# Antibody loops on a peptidylprolyl isomerase

The starting design is an antibody Fv modelled against a eukaryotic peptidylprolyl isomerase. Its heavy chain lies along two target loops and the helical segments beside them, while its light chain rests mainly on neighbouring strands.

Target: MGVTRTVVREGAGRTPNAGEVVKAHYTGRLKDSGHEFDSSRDRGKPLTFVIGIGSVIKGWDEGISEMKLGEASTLHVTSDYGYGREGAGPIPPNADLEFDVELVAIGNDAIPGNSSVSTCEAFGIQLCAVQ

Starting design: VH: QVQLVQSGAEVKKPGSSVKVSCKASGYSITANNLHWVRQAPGQGLEWIGYIDAKDDKAEYNQKFKDKATITADESTNTAYMELSSLRSEDTAVYYCARNEFGRLYWGQGTLVTVSS VL: DIQMTQSPSTLSASVGDRVTITCSASSSVPVVHWYQQKPGKAPKLLIYTTDELQSGVPARFSGSGSGTEFTLTISSLQPDDFATYYCHQGFIYPFTFGQGTKVEVK

Numbering runs sequentially along each chain. All structures and outcomes here come from computation, with nothing measured. Each round modifies the working design, the best so far, and is compared with it.

## The heavy-chain loops and their neighbours

Q: Heavy-chain D55Y and E100H: keep or toss?

A: Toss; predicted binding is far worse. Asp55 in CDR-H2 forms a salt bridge with target Lys58, which tyrosine cannot do, while Glu100 in CDR-H3 only grazes target Ser55. The variant has no reliable pose, so blaming the lost charge is an inference.

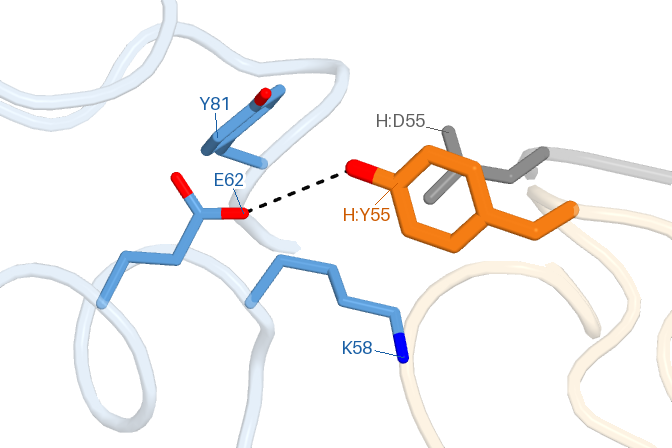
Heavy-chain D55Y near target Lys58, Glu62 and Tyr81, with the old side chain gray, the new one orange and target residues blue. The close-ups each come from a single predicted structure, whose polar contacts are dashed; the discussion ignores those that don't recur across predictions.

Q: Do heavy-chain S28T and light-chain F91Y make the association less stable?

A: Yes, much less stable in the prediction, with no dependable pose. Ser28 in CDR-H1 hydrogen-bonds to the backbone of target Tyr83, Arg85 and Glu86, and Phe91 in CDR-L3 rests on target Gly19. Even an added methyl or hydroxyl may crowd such close contacts.

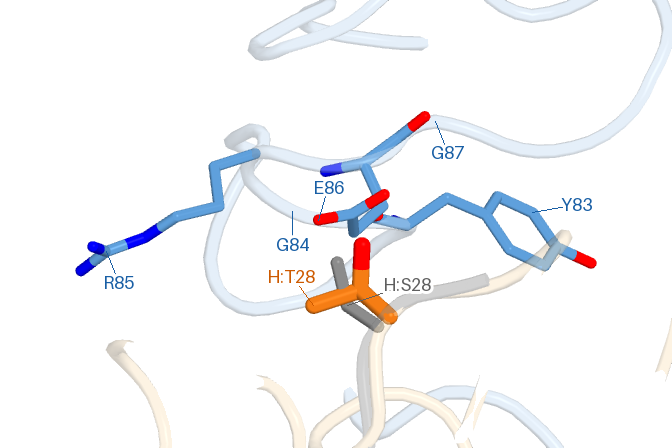
Heavy-chain S28T, overlaid on the earlier pose, beside target Tyr83 through Gly87.

Q: Would ordering heavy-chain G26T, Y27N, N33Y and E100T give me a better binder?

A: No, a far worse one is expected, and its placement is uncertain. Gly26, Tyr27 and Glu100 only brush the target. Asn33 in CDR-H1 is the likelier suspect: it hydrogen-bonds to the backbone of target Ile53 and Gly54, where a ring may not fit.

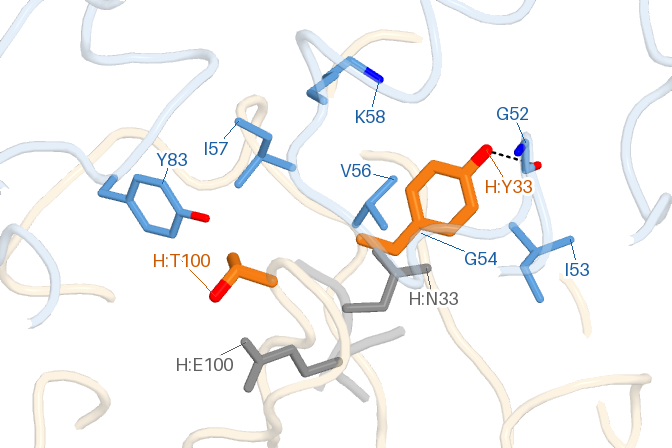
Heavy-chain N33Y and E100T near target Ile53, Gly54 and Val56.

Q: Do heavy-chain Y27A and light-chain P30L affect binding?

A: They seem to: predicted binding weakens sharply, leaving no trustworthy pose. Tyr27 skims target Glu86 and Gly87, and Pro30 in CDR-L1 lies against target Val21. Losing an aromatic ring or a rigid proline could unsettle either loop.

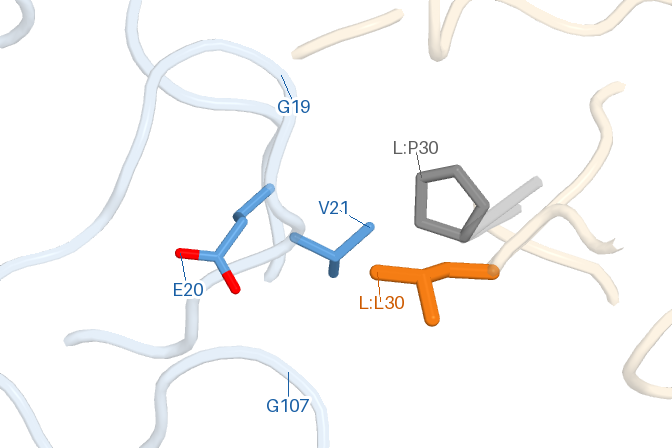
Light-chain P30L near target Gly19, Glu20 and Val21.

Q: Do heavy-chain N99H and light-chain F91Y improve binding, or are they a liability?

A: They are a large predicted liability, and the complex cannot be placed reliably. Asn99 in CDR-H3 sits against target Ser55, where histidine may be too bulky. F91Y, at the contact with target Gly19, recurs but is still not tested alone.

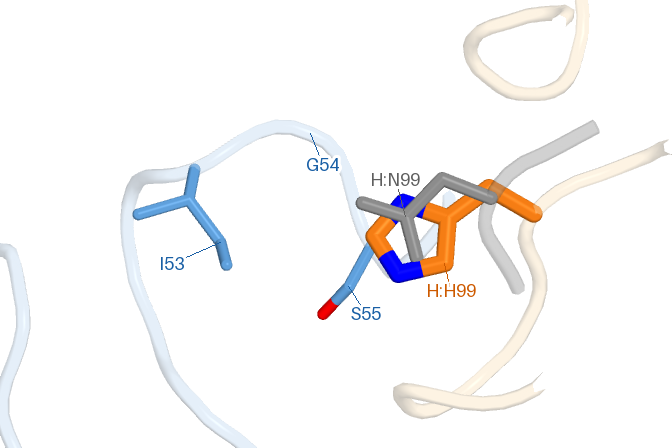
Heavy-chain N99H beside target Ile53, Gly54 and Ser55.

Q: Heavy-chain N33D and light-chain V31G: keep or toss?

A: Toss; modelled binding falls steeply, with no settled pose. Aspartate matches Asn33 in size but lacks the amide donor that probably serves the backbone of target Ile53. Glycine also removes the side chain touching target Val21.

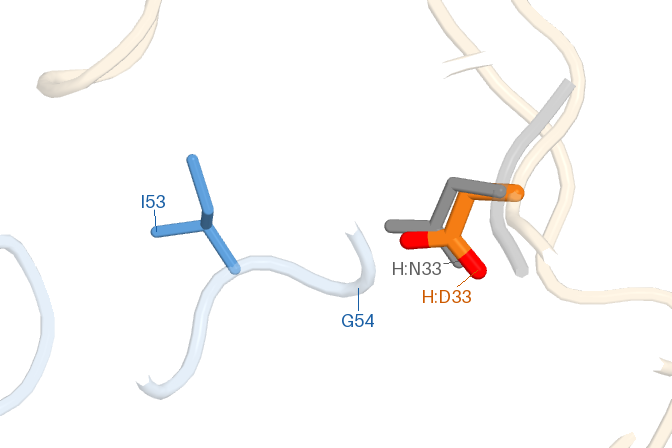
Heavy-chain N33D, overlaid on the earlier pose, beside target Ile53 and Gly54.

## The light-chain side

Q: Do light-chain E52G and I92K make the association less stable?

A: No, it is predicted to become more stable, and both substitutions enter the working design. Glu52 in CDR-L2 gives up its salt bridge with target Lys45, and position 92 makes no lasting contact before or after. The contacts do not explain the gain.

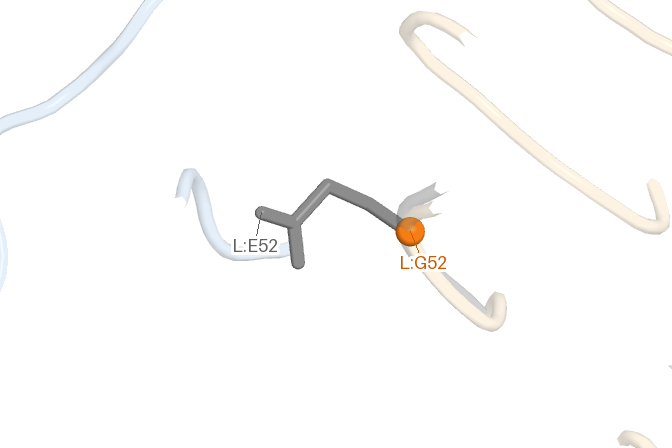
Light-chain E52G, with the old binder overlaid on the new pose and no target residue near enough to draw.

Q: Would ordering heavy-chain S28Y and N33L with light-chain S55W and F91S give me a better binder?

A: No, a much poorer one by prediction, with an unresolved pose. Tyrosine may crowd the target loop that Ser28 grips, and leucine lacks Asn33's hydrogen-bonding amide. In the light chain, Ser55 against target Cys128 becomes far larger, while Phe91 against target Gly19 loses its ring.

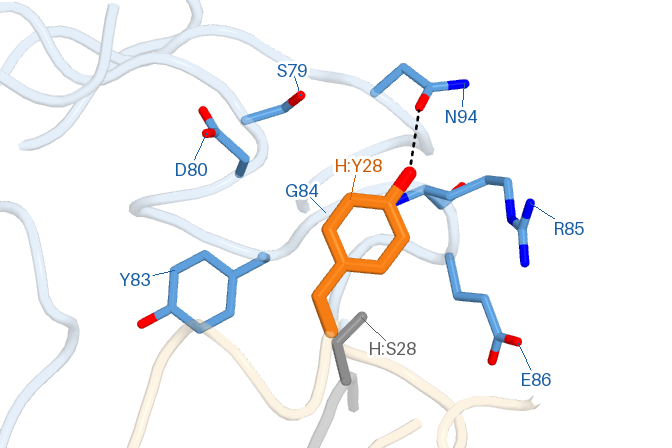
Heavy-chain S28Y near target Tyr83, Gly84, Arg85 and Glu86.

Q: Do heavy-chain G102R and light-chain F91V affect binding?

A: They seem to: computed binding weakens. Gly102 in CDR-H3 grazes target Ser55, whereas arginine lands near target Arg43 and is probably repelled. Val91 keeps target Gly19 and adds Val50, and light-chain Val31 meets target Val21. However, the pose shifts, costing heavy-chain Phe101 its contact with target Phe49. Hydrogen bonds from heavy-chain Ser28 to target Arg85 and from light-chain Tyr93 to target Ile53 also disappear.

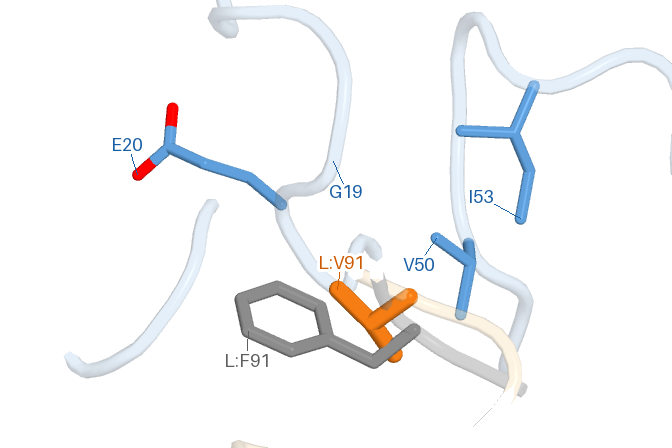
Light-chain F91V near target Gly19, Val50 and Ile53.

## CDR-H2 and the surrounding loops

Q: Do heavy-chain S28Q, K54E and D55W with light-chain T49Q help binding, or are they a liability?

A: They are a severe liability in the model, which finds no convincing pose. Lys54 pairs with target Asp80, so glutamate would set acid against acid. Tryptophan cannot replace Asp55's salt bridge to target Lys58. Longer glutamines may also spoil the hydrogen bonds of Ser28 to the target backbone and of Thr49 to target Ser118.

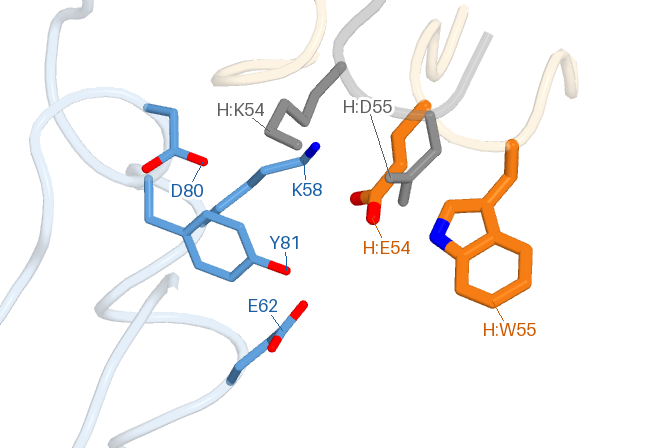
Heavy-chain K54E and D55W near target Lys58, Asp80 and Tyr81.

Q: Heavy-chain R98Y and light-chain G90A: keep or toss?

A: Either; predicted binding is about the same, so the working design stands. Position 98 has no stable target contact with either residue. Gly90 brushes target Val50 and Ile53, and alanine only Ile53. The pose shifts and heavy-chain Asn32 meets target Val56, without evident benefit.

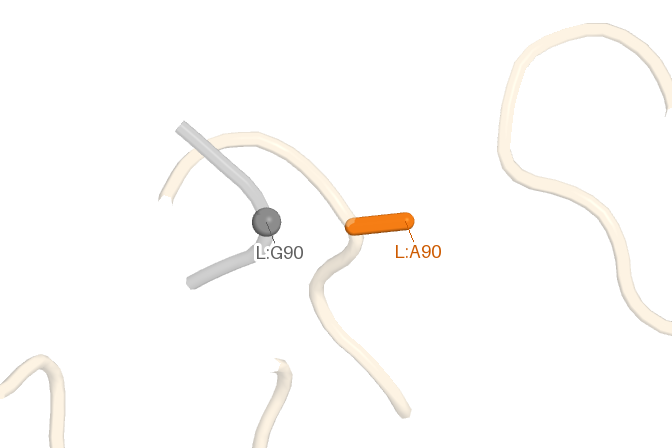
Light-chain G90A, with no target residue near enough to draw.

Q: Do heavy-chain G26N, S28K, N99Y and R103Y make the association less stable?

A: Yes, far less stable as modelled, with no credible pose. Gly26 is marginal and Arg103 lacks a steady contact. Ser28 and Asn99, however, fit closely against target Glu86 and Ser55 respectively, so bulk at these positions is the more plausible cause.

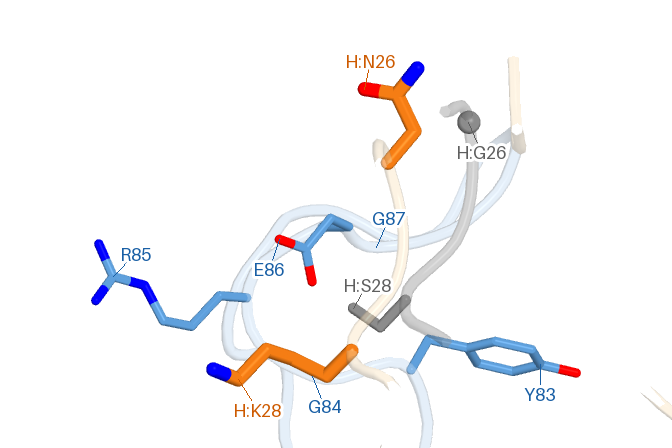
Heavy-chain S28K and G26N beside target Tyr83 through Gly87.

Q: Would ordering heavy-chain R98N and light-chain Y93L give me a better binder?

A: No, expect a far worse one, whose pose is undetermined. Tyr93 in CDR-L3 both leans on target Ile53 and hydrogen-bonds to its backbone; leucine offers only a nonpolar surface. Arg98 has no regular target contact, though asparagine there could alter CDR-H3's shape.

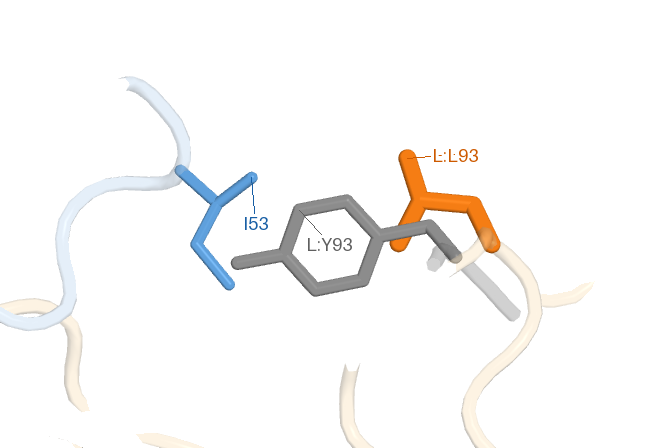
Light-chain Y93L, overlaid on the earlier pose, beside target Ile53.

## Around the target's lysines

Q: Do light-chain V31I and G52E affect binding?

A: They seem to: predicted binding improves, and both are carried forward. Glu52 restores the salt bridge to target Lys45, while position 31 shows no persistent contact before or after. The bridge may help, but an earlier improvement came despite its removal, so it cannot take sole credit.

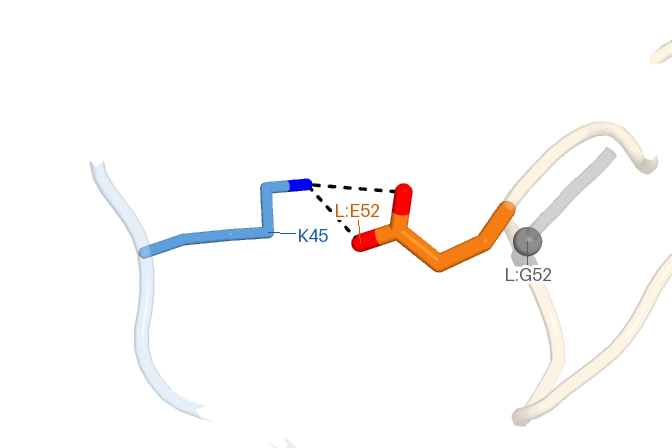
Light-chain G52E beside target Lys45.

Q: Do heavy-chain G26T and D55Q improve binding, or are they a liability?

A: They are a predicted liability. Neutral Gln55 only grazes target Lys58, losing the salt bridge, and Thr26 remains marginal beside target Glu86 through Gly89. Heavy-chain Phe101 gains target Trp60, but heavy-chain Ala31 loses a backbone hydrogen bond to target Ile57. The missing charge is a plausible cause, consistent with D55Y and D55W.

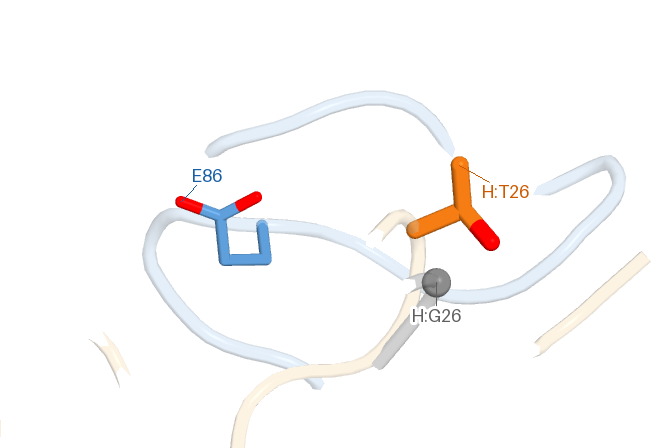
Heavy-chain G26T beside target Glu86.

Q: Heavy-chain N33Y and N99K with light-chain T49K and Y93R: keep or toss?

A: Toss; computed binding is much worse, with no reliable placement. Asn33, Asn99 and Tyr93 together hold target Ile53 through Ser55, and Thr49 rests on target Thr48. A ring and three long, positive side chains probably suit these close, uncharged contacts poorly.

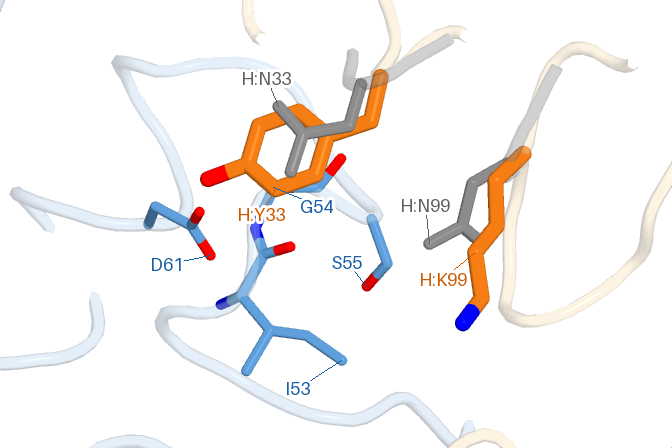
Heavy-chain N33Y and N99K, overlaid on the earlier pose, near target Ile53, Gly54 and Ser55.

Q: Do heavy-chain K54F and R103Y with light-chain V29A and Q54E make the association less stable?

A: No, predicted stability rises, and all four are kept. Phe54 loses lysine's salt bridge to target Asp80 but still lies against target Lys58, Asp80 and Tyr81, a surface that may suit a flat ring. Position 103 stops brushing target Leu47, and neither light-chain position holds a contact before or after. Heavy-chain Phe101 gains a backbone hydrogen bond to target Val50. No substitution can be credited alone.

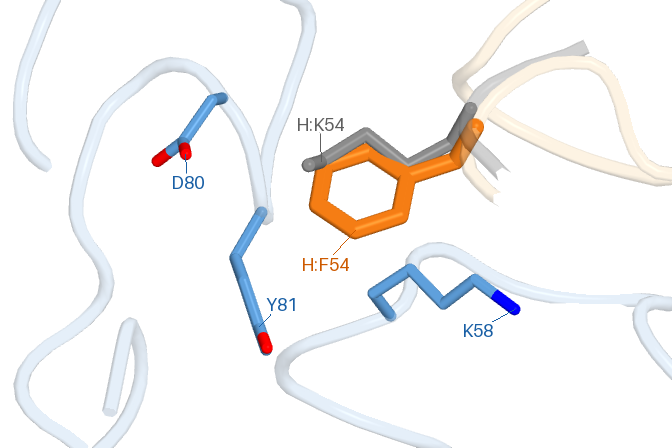
Heavy-chain K54F beside target Lys58, Asp80 and Tyr81.

## The whole interface

This last design is the best overall, predicted to bind far better than the start, with a confidently modelled interface. It carries heavy-chain K54F and R103Y and light-chain V29A, V31I, Q54E and I92K.

Final design: VH: QVQLVQSGAEVKKPGSSVKVSCKASGYSITANNLHWVRQAPGQGLEWIGYIDAFDDKAEYNQKFKDKATITADESTNTAYMELSSLRSEDTAVYYCARNEFGYLYWGQGTLVTVSS VL: DIQMTQSPSTLSASVGDRVTITCSASSSAPIVHWYQQKPGKAPKLLIYTTDELESGVPARFSGSGSGTEFTLTISSLQPDDFATYYCHQGFKYPFTFGQGTKVEVK

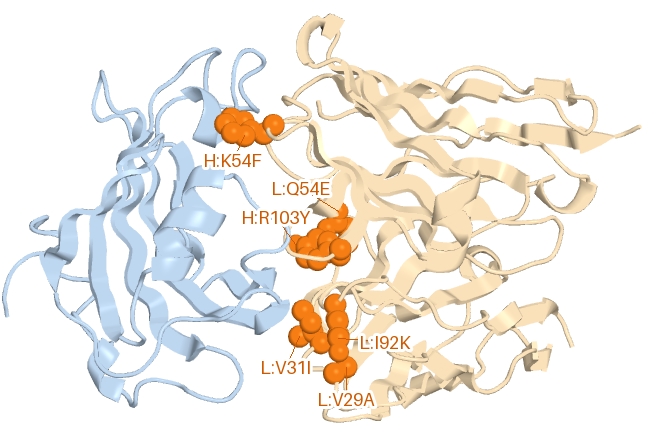
The final complex, target pale blue and binder pale orange, with side chains that differ from the start as orange spheres.

Every round combines substitutions, so preferences at single positions remain inferences. At the centre, the predictions favor compact, neutral amides at heavy-chain 33 and 99 against target Ile53 through Ser55, with light-chain Tyr93 supplying a ring and a hydrogen bond to Ile53. Heavy-chain Phe101, never varied, covers target Leu47, Phe49 and Val56.

Around that centre, they favor a small serine at heavy-chain 28 beside target Glu86, and phenylalanine at heavy-chain 54 against target Tyr81. Nonpolar light-chain Pro30 and Ile31 meet target Val21 in the final model, and light-chain Phe91 meets target Val50. Acids at heavy-chain 52 and 55 pair with target Lys58, and heavy-chain Glu74 with target Arg85; light-chain Glu52's bridge to target Lys45 appears dispensable.

The predictions argue against enlarging heavy-chain 28, 33 or 99, neutralizing heavy-chain Asp55, replacing light-chain Phe91 or Tyr93, and placing like charges near target Arg43 or Asp80.